# Mutating a nanobody against a Planctomycetota nucleotidyltransferase domain protein

The target is a nucleotidyltransferase domain-containing protein from a Planctomycetota bacterium.

Target sequence: MEARTCSGCSPDDGRPEGESMKTLQRAKTIRAKDRKLLEECKGIIRKHLPDATVLLYGSVARGTQEPYSDYDLAVLTERSLSATEEERIHDALYDLELDRGVVICALFFSTNEWSTPLHQAMPLHRSIEEDGILL

Starting nanobody, numbered sequentially rather than by an antibody scheme: QVQLQESGGGLVQAGGSLRLSCAASGRINSDTVIAWFRQTPGKEREFVAAINLGEDSTLYADSVKGRLTISRGNAKNTVSLQMNVLKPDDTAVYYCAAAQLSRRRLYVYWGQGTQVTVSS

Co-folded model of the target and the binder:
Amino acid sequence: MEARTCSGCSPDDGRPEGESMKTLQRAKTIRAKDRKLLEECKGIIRKHLPDATVLLYGSVARGTQEPYSDYDLAVLTERSLSATEEERIHDALYDLELDRGVVICALFFSTNEWSTPLHQAMPLHRSIEEDGILL
Amino acid sequence: QVQLQESGGGLVQAGGSLRLSCAASGRINSDTVIAWFRQTPGKEREFVAAINLGEDSTLYADSVKGRLTISRGNAKNTVSLQMNVLKPDDTAVYYCAAAQLSRRRLYVYWGQGTQVTVSS
């Protein structure tokens, strides 16, 4: 008997075939000012990681944010990043945070890690599957 | 940073019950997920069940839903796996795992495993 994830996919990239994640262009929950900010975040991240998938999740993705809510990002890459590589990207995002008076929280996962059952058990994984927005 | 100790394994007749326990020590926070996996020789570890310590939310593999129940144990930072109506197919080494999201990284820790043997 082989291990299975709760979605019935084992192992996979963690994304069900039947439901496409919304893109930023199509997301109706995103305010115009947030859309502009998120495109800038994507640009900064992609400058360092050209092939990365950048996902928005959390209250901003749901349209339920409070004032000063964090902008929560998940960055998926083909390979795991070193702490030094992650730090460079966080530093670049920090400049944007200071300039715009916002908080940007970015987490990095390889696609292999993302597809494992343990990651799929994390509340973060479910939040992104349910509410995530592809930037 | 996190250490895990499984207990409660053993030999049980088919149709019987067994309760596994996982005691977690070290730096445990409310964002920690504790999970059970199982493995038979020559196969990959199979996910069984998980519980989030902060929210008590649970997740089950389809193959065990309804028969196995994961819950908080009586002692601090312990998690139990209640196993009912056991079948020979449930024979495996059961591992406890902990996952924590710390700032920028997901950390995963594993216990040493406890053997469960279900006889006909």
């Amino acid at each position: 008997m082989e291990a299975r994830t709760c979605s019935g996919c084992s192992p996979d990239d963690g994304r069900p075939e039947g439901e496409s994640m919304k893109t930023l262009q199509r997301a109706k929950t995103i305010r115009a000012k947030d859309r502009k900010l998120l495109e800038e975040c994507k640009g900064i991240i992609r400058k360092h990681l050209p092939d990365a998938t950048v996902l928005l999740y959390g209250s901003v993705a749901r349209g339920t944010q409070e004032p000063y809510s964090d902008y929560d990002l998940a960055v998926l890459t083909e390979r795991s990043l070193s702490a030094t590589e992650e730090e460079r990207i966080h530093d670049a995002l920090y400049d944007l945070e200071l300039d715009r008076g916002v908080v940007i929280c970015a987490l990095f996962f390889s696609t292999n890690e993302w597809s494992t059952p343990l990651h799929q058990a994390m509340p973060l994984h479910r939040s992104i599957e349910e509410d995530g927005i592809l930037l | 940073q996190v250490q895990l100790q499984e207990s409660g394994g053993g030999l049980v007749q088919a149709g019987g019950s067994l309760r596994l326990s996982c005691a977690a020590s070290g730096r445990i926070n409310s964002d920690t997920v504790i999970a059970w996996f199982r493995q038979t020789p020559g196969k990959e570890r199979e996910f069984v069940a998980a519980i989030n310590l902060g929210e008590d939310s649970t997740l089950y593999a389809d193959s065990v839903k309804g028969r196995l129940t994961i819950s908080r144990g009586n002692a601090k930072n312990t998690v139990s796996l209640q196993m009912n109506v056991l079948k020979p197919d449930d024979t495996a080494v059961y591992y406890c795992a902990a996952a924590q999201l710390s700032r920028r990284r997901l950390y995963v820790y594993w216990g040493q495993g406890t053997q469960v043997t279900v006889s006909s």

Every structure and effect described here is a computational prediction, with nothing measured in a lab.

## 1. R104Y

R104Y, in CDR3, leaves predicted affinity about the same. The arginine lies against target H90 and hydrogen-bonds to it. Tyrosine keeps only the packing, which suggests that the bond is dispensable. The starting design remains the best design so far.

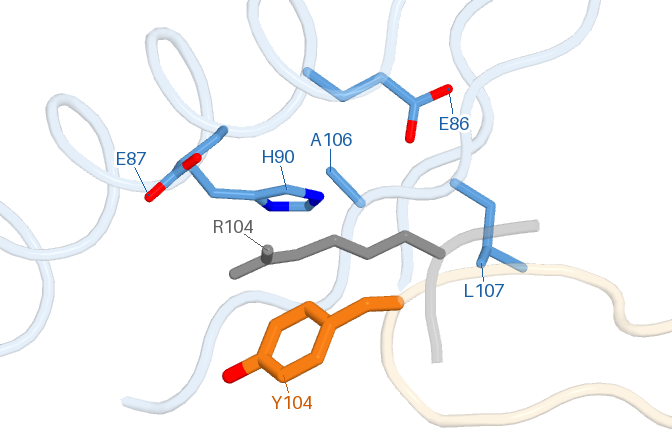
R104Y near target E86, H90 and L107, with the old side chain gray, the new one orange and target residues blue. Dashes in these pictures mark polar contacts in a single prediction; a bond that most other predictions lack is treated as absent in the text.

## 2. A50M

A50M, in CDR2, makes little predicted difference and is not kept. Methionine reaches target A121, which alanine only grazes, but this extra nonpolar contact seems to add little.

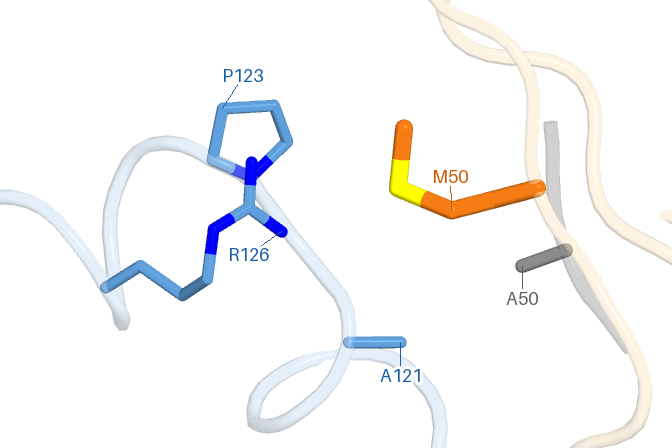
A50M with target A121, P123 and R126.

## 3. V33I/L59K/R103Y

Predicted affinity is lower for V33I/L59K/R103Y, which alters all three CDRs. Originally, binder V33 rests on target A121 and M122, binder L59 meets target C6 and A121, and binder R103 brushes target L107. The mutant cannot be placed reliably on the target, so contacts cannot identify the cause. All three mutations are dropped.

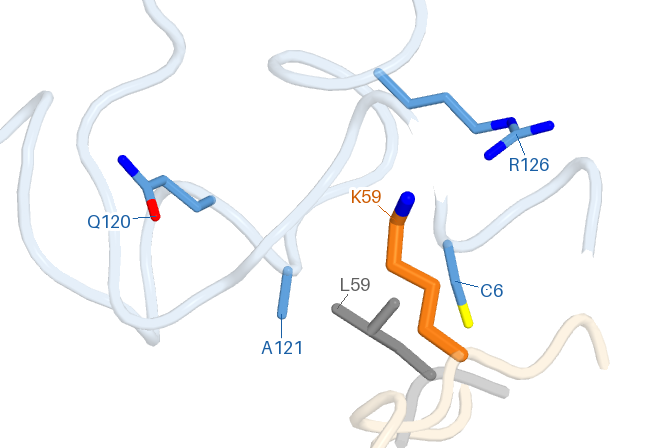
L59K with target C6, Q120, A121 and R126.

## 4. R103V

With R103V, predicted affinity hardly moves. This CDR3 position gives up its faint touch on target L107, and binder L59 loses target C6. Neither contact appears essential, and arginine stays.

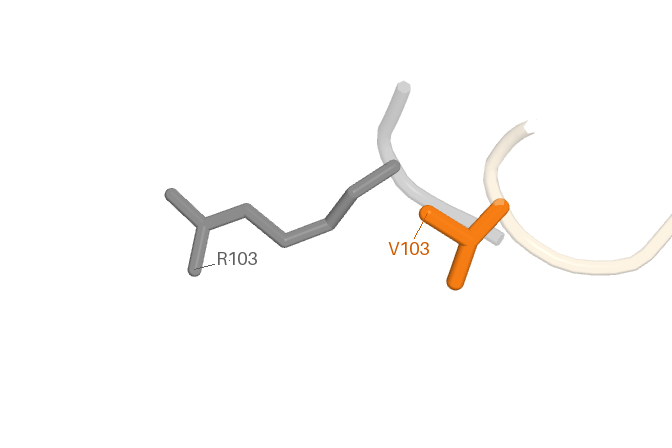
R103V, with no target residue near enough to draw.

## 5. V33W

V33W, in CDR1, brings a predicted loss and is discarded. Valine fits against target A121 and M122, whereas the tryptophan mutant has no dependable binding pose. There may be too little room for so large a ring.

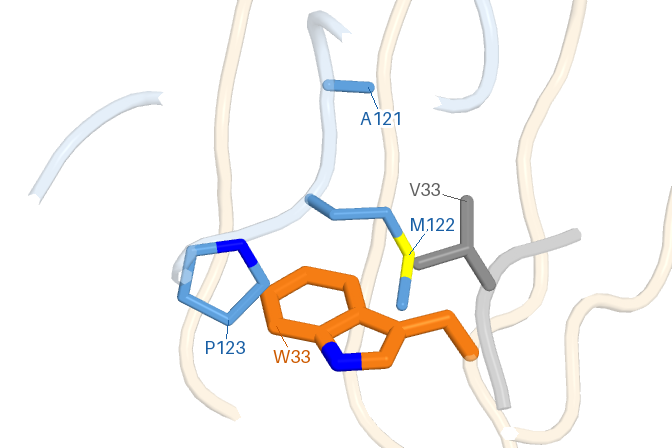
V33W with target A121, M122 and P123.

## 6. L101E

The CDR3 mutation L101E is predicted to be roughly neutral. Glutamate keeps leucine's contact with target L107 and adds target L124, while binder R103 forms a salt bridge with target D70. The cost of placing a charge among leucines may cancel these additions. The mutation is not kept.

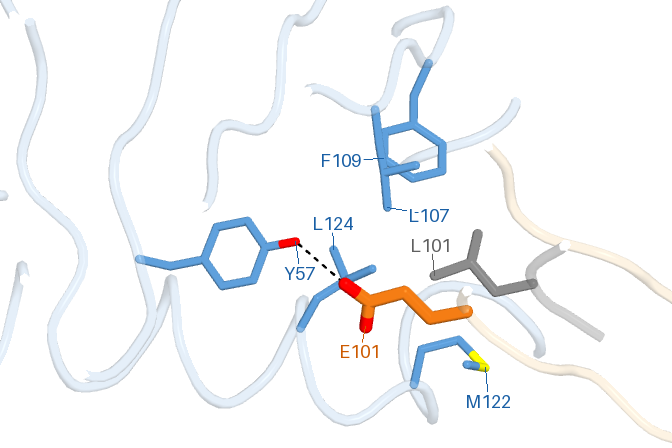
L101E with target L107, F109, M122 and L124.

## 7. V33P

V33P gives neither a clear predicted gain nor a loss. Proline retains target A121 and M122 and adds target L118. Binder D31 and E55 also reach target P123, and binder T58 meets target M1. More contacts need not raise predicted affinity, and the starting design stands.

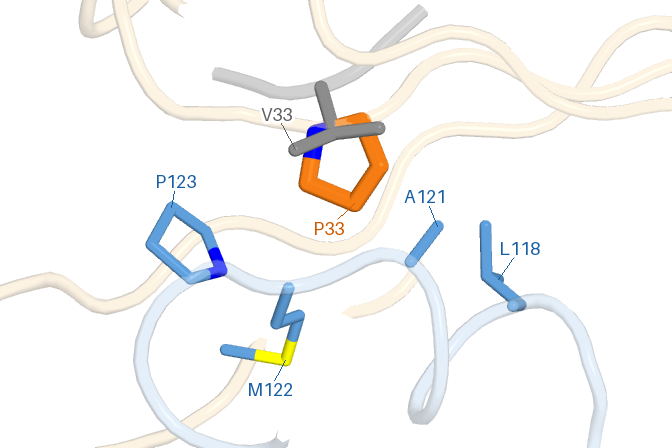
V33P with target L118, A121, M122 and P123.

## 8. D31F/N52K/L101Y

D31F/N52K/L101Y, one mutation in each CDR, lowers predicted affinity and is set aside. Beforehand, binder D31 and N52 only skim target M122 and P123 respectively, and binder L101 lies on target L107. The mutant's placement is too uncertain to explain the loss or assign it to one mutation.

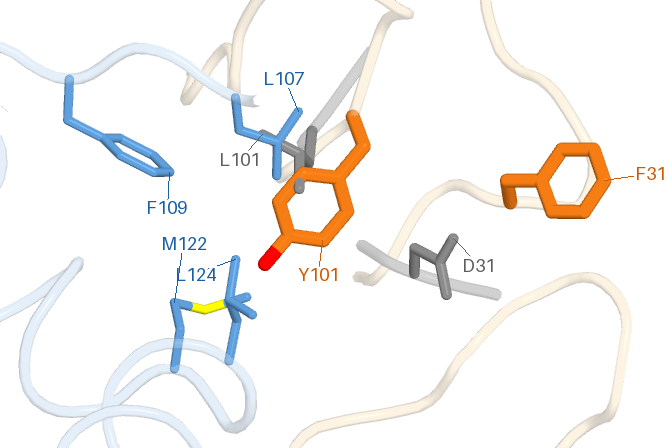
L101Y and D31F with target L107, F109, M122 and L124.

## 9. V33A

Predicted affinity is higher with V33A. Alanine still contacts target A121 and M122. Binder N52 now hydrogen-bonds to the backbone of target A121, and binder D62 meets target T5 and S7. A smaller side chain may let neighbouring CDR2 settle closer, consistent with the loss for tryptophan and the lack of change for proline, which is near valine in size. This mutant becomes the best design so far.

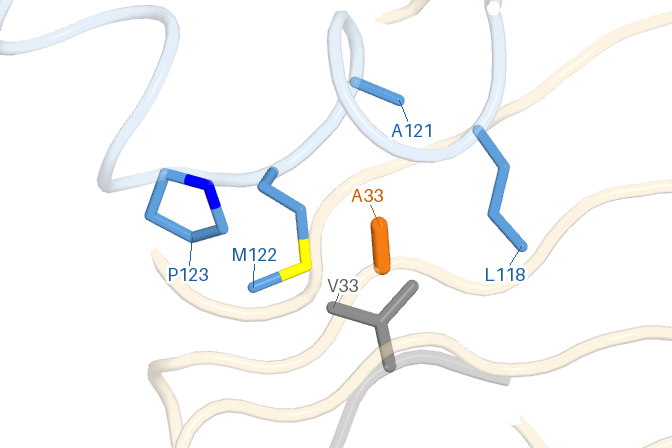
V33A with target L118, A121, M122 and P123.

## 10. G54L

Adding G54L in CDR2 produces a large predicted gain. Glycine has no lasting contact, whereas leucine lies against target P123. Covering that nonpolar ring plausibly explains the gain, which comes even though binder D62 loses target S7 and binder K65 loses a hydrogen bond to target T5. The best design so far now carries V33A/G54L.

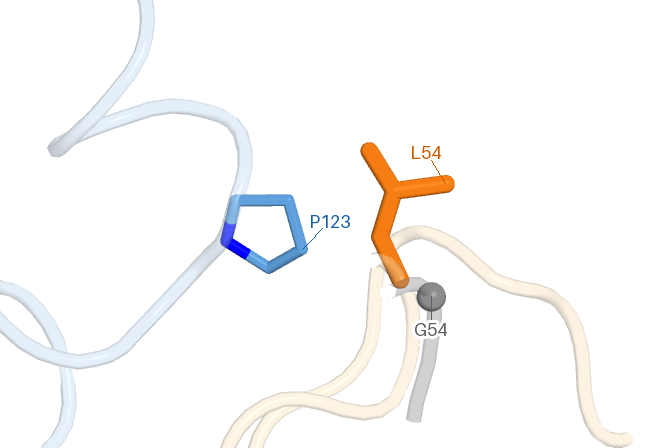
G54L with target P123.

## 11. T32A/L101F/V108T

T32A/L101F/V108T raises predicted affinity, and all three mutations are carried forward. In CDR1, position 32 only grazes target P123 before and after. In CDR3, binder F101 extends leucine's contact with target L107 across target F109, M122 and L124, a hydrophobic patch well suited to an aromatic ring. Binder T108 trades valine's packing against target L118 for a hydrogen bond to target H119.

The nanobody also shifts. Binder A35 and F37 come against target L118 and binder R104 against target H90, while binder S57 leaves target R126. With so much changing together, no single mutation can take the credit.

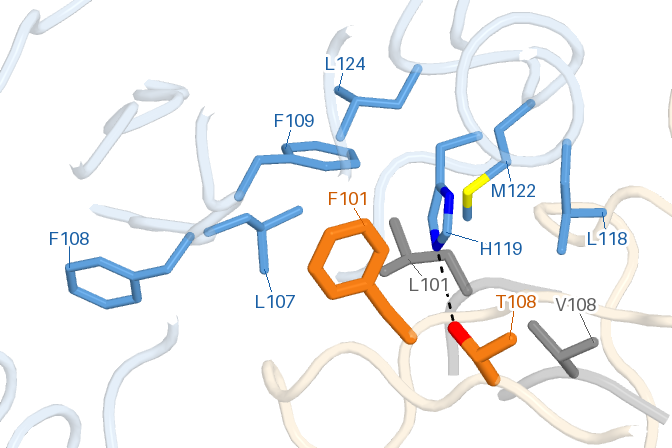
L101F and V108T with target L107, F109, L118, H119, M122 and L124.

## 12. A97G

A97G, at the base of CDR3, has about the same predicted affinity as the best design so far and is not adopted. Both residues sit at the limit of contact with target L118, so the methyl group probably contributes little.

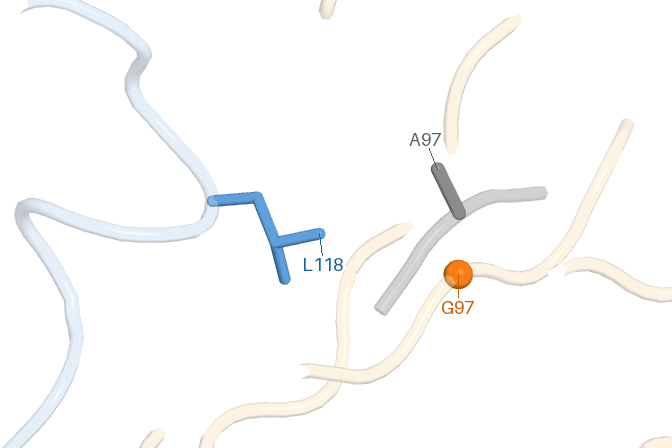
A97G with target L118.

## 13. R104G

A predicted loss follows from R104G. Arginine's long side chain lies along target H90 and L107. Glycine loses that packing and instead makes a main-chain hydrogen bond to the backbone of target F108. Since tyrosine is tolerated in the starting design, bulk seems to matter more than charge here, and glycine may also loosen CDR3. Arginine stays.

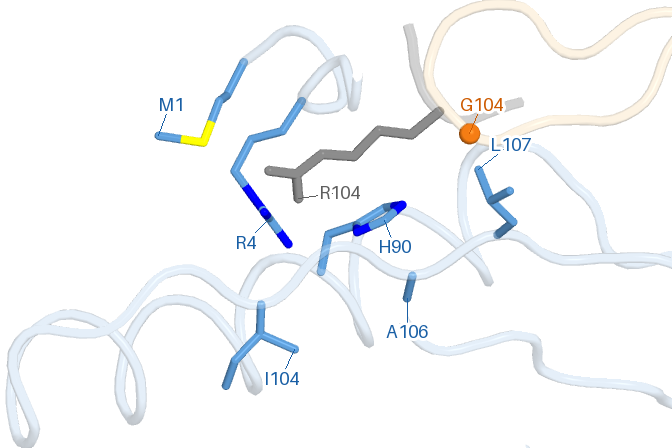
R104G with target H90, I104, A106 and L107.

## 14. S57N

Predicted affinity is essentially unchanged by S57N, which is not kept. Serine and asparagine both make only glancing contact with target R126, suggesting that this CDR2 position is peripheral.

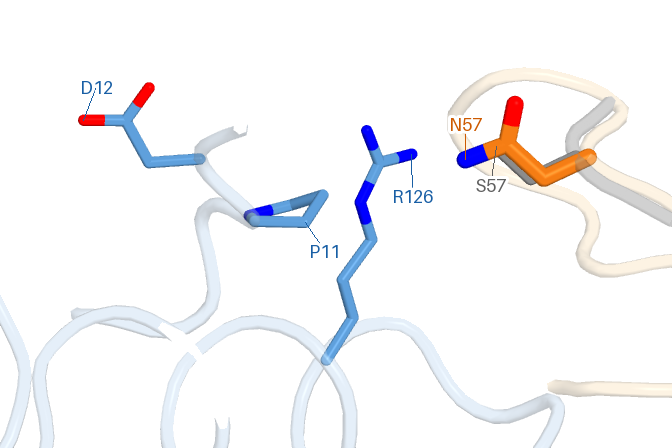
S57N with target P11, D12 and R126.

## 15. E55I/R104Y/R105M

For E55I/R104Y/R105M, predicted affinity is far lower, and the mutant is dropped. Position 55 in CDR2 has no stable contact either way. Binder Y104 keeps target H90, exchanges target L107 for E86, and gains a backbone hydrogen bond with target F108.

Binder R105, in CDR3, hydrogen-bonds to the backbone of target L81, lies against target A83 and E86, and forms a salt bridge with that glutamate. Methionine retains only the packing against target E86. Binder A99 also loses target M122. The missing polar interactions are a likely cause, though R105M is not tested alone.

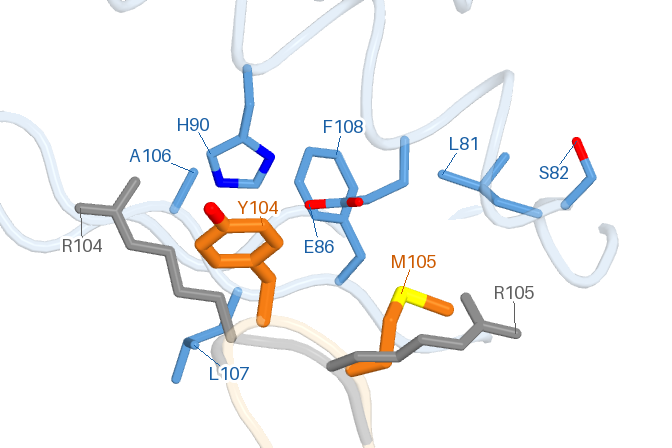
R104Y and R105M with target L81, E86, H90, L107 and F108.

## 16. L106Y

L106Y, in CDR3, gives a predicted loss. Leucine nestles among target F109, E113, H119 and M122; tyrosine loses the first of these, and the nanobody moves. Binder A35 and F37 leave target L118, and binder A99 leaves target M122. New contacts from binder T58 to target R4 and from binder L59 to target R4 and C6 evidently do not compensate. The larger ring probably pushes the binder off its hydrophobic seat, and leucine is retained.

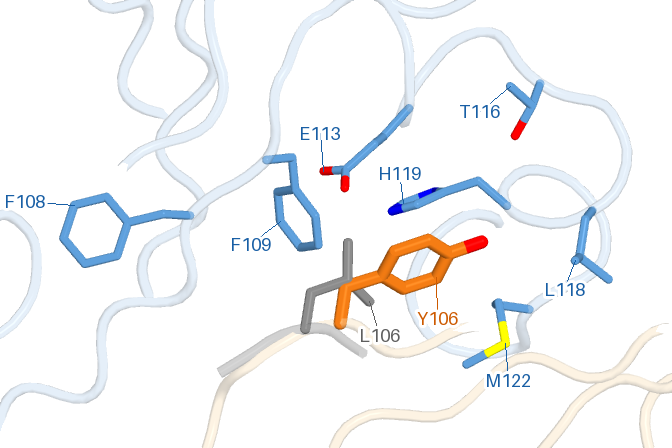
L106Y with target F109, E113, L118, H119 and M122.

## 17. L54Y

L54Y leaves predicted affinity about level, so leucine stays. Both side chains cover target P123, which suggests that this CDR2 site needs a packing surface but tolerates different shapes.

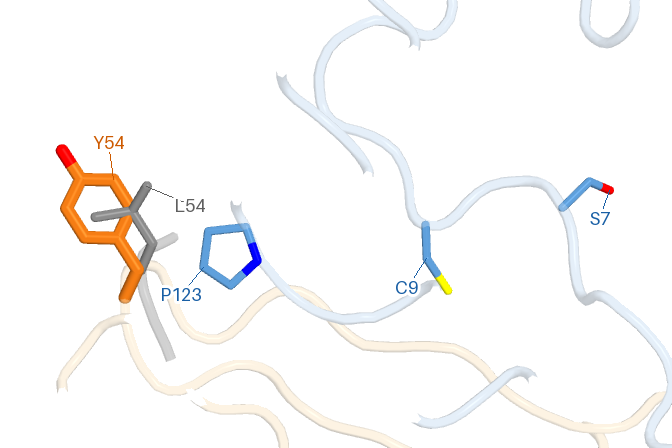
L54Y with target S7, C9 and P123.

## 18. L54T/R105L/L106W

L54T/R105L/L106W causes a large predicted loss and is discarded. Binder T54 still touches target P123, but binder L105 loses arginine's hold on target L81, A83 and E86. Binder W106 keeps target H119 and M122 while losing target F109 and E113.

The nanobody repositions, and binder D31 gains a hydrogen bond to the backbone of target L124. As with L106Y, binder A35 and F37 leave target L118 and binder A99 leaves target M122. Crowding at position 106 and the lost salt bridge may both contribute, but their effects cannot be separated.

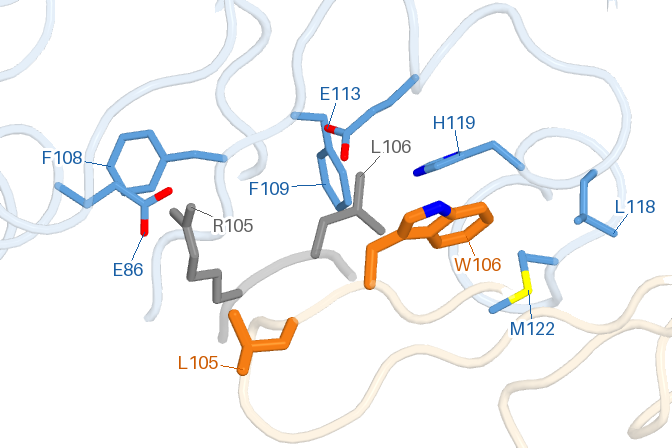
L106W and R105L with target E86, F109, E113, H119 and M122.

## What this target wants from a binder

The best design overall carries T32A/V33A/G54L/L101F/V108T. Its interface is modelled with confidence, and its predicted affinity is far higher than that of the starting nanobody.

Final sequence: QVQLQESGGGLVQAGGSLRLSCAASGRINSDAAIAWFRQTPGKEREFVAAINLLEDSTLYADSVKGRLTISRGNAKNTVSLQMNVLKPDDTAVYYCAAAQFSRRRLYTYWGQGTQVTVSS

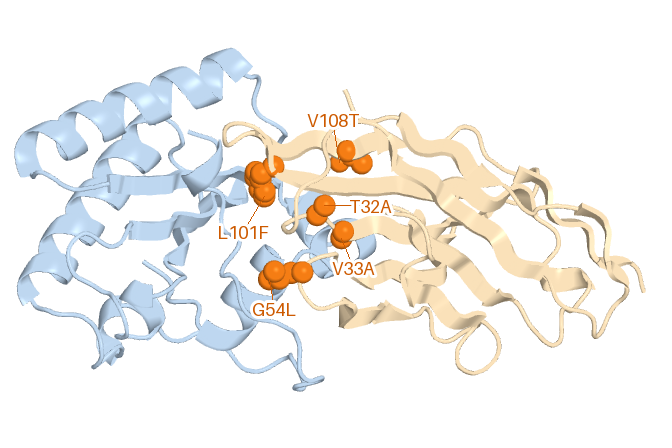
The final complex, with the target pale blue, the binder pale orange and side chains that differ from the start as orange spheres.

The predictions favor close nonpolar packing over target P117, L118, A121, M122 and P123. Binder F47 and L59 cover target P117, while binder A35, F37 and A99 surround target L118. A small alanine suits binder position 33, with binder N52 bonding to the target backbone nearby. Position 54 benefits from a side chain that covers target P123, such as leucine or tyrosine.

In CDR3, the favored design places F101 on the target's L107, F109, M122 and L124 patch and offers T108 to target H119, although these two mutations are tested only together with T32A. The predictions also favor a substantial side chain at binder position 104 against target H90, leucine at 106, and probably arginine at 105 to pair with target E86.

They argue against tryptophan at binder position 33, glycine at 104, large aromatics at 106 and, less certainly, nonpolar replacements at 105. Extra contacts near the target's N-terminus appear to be a poor trade for packing against target L118 and M122.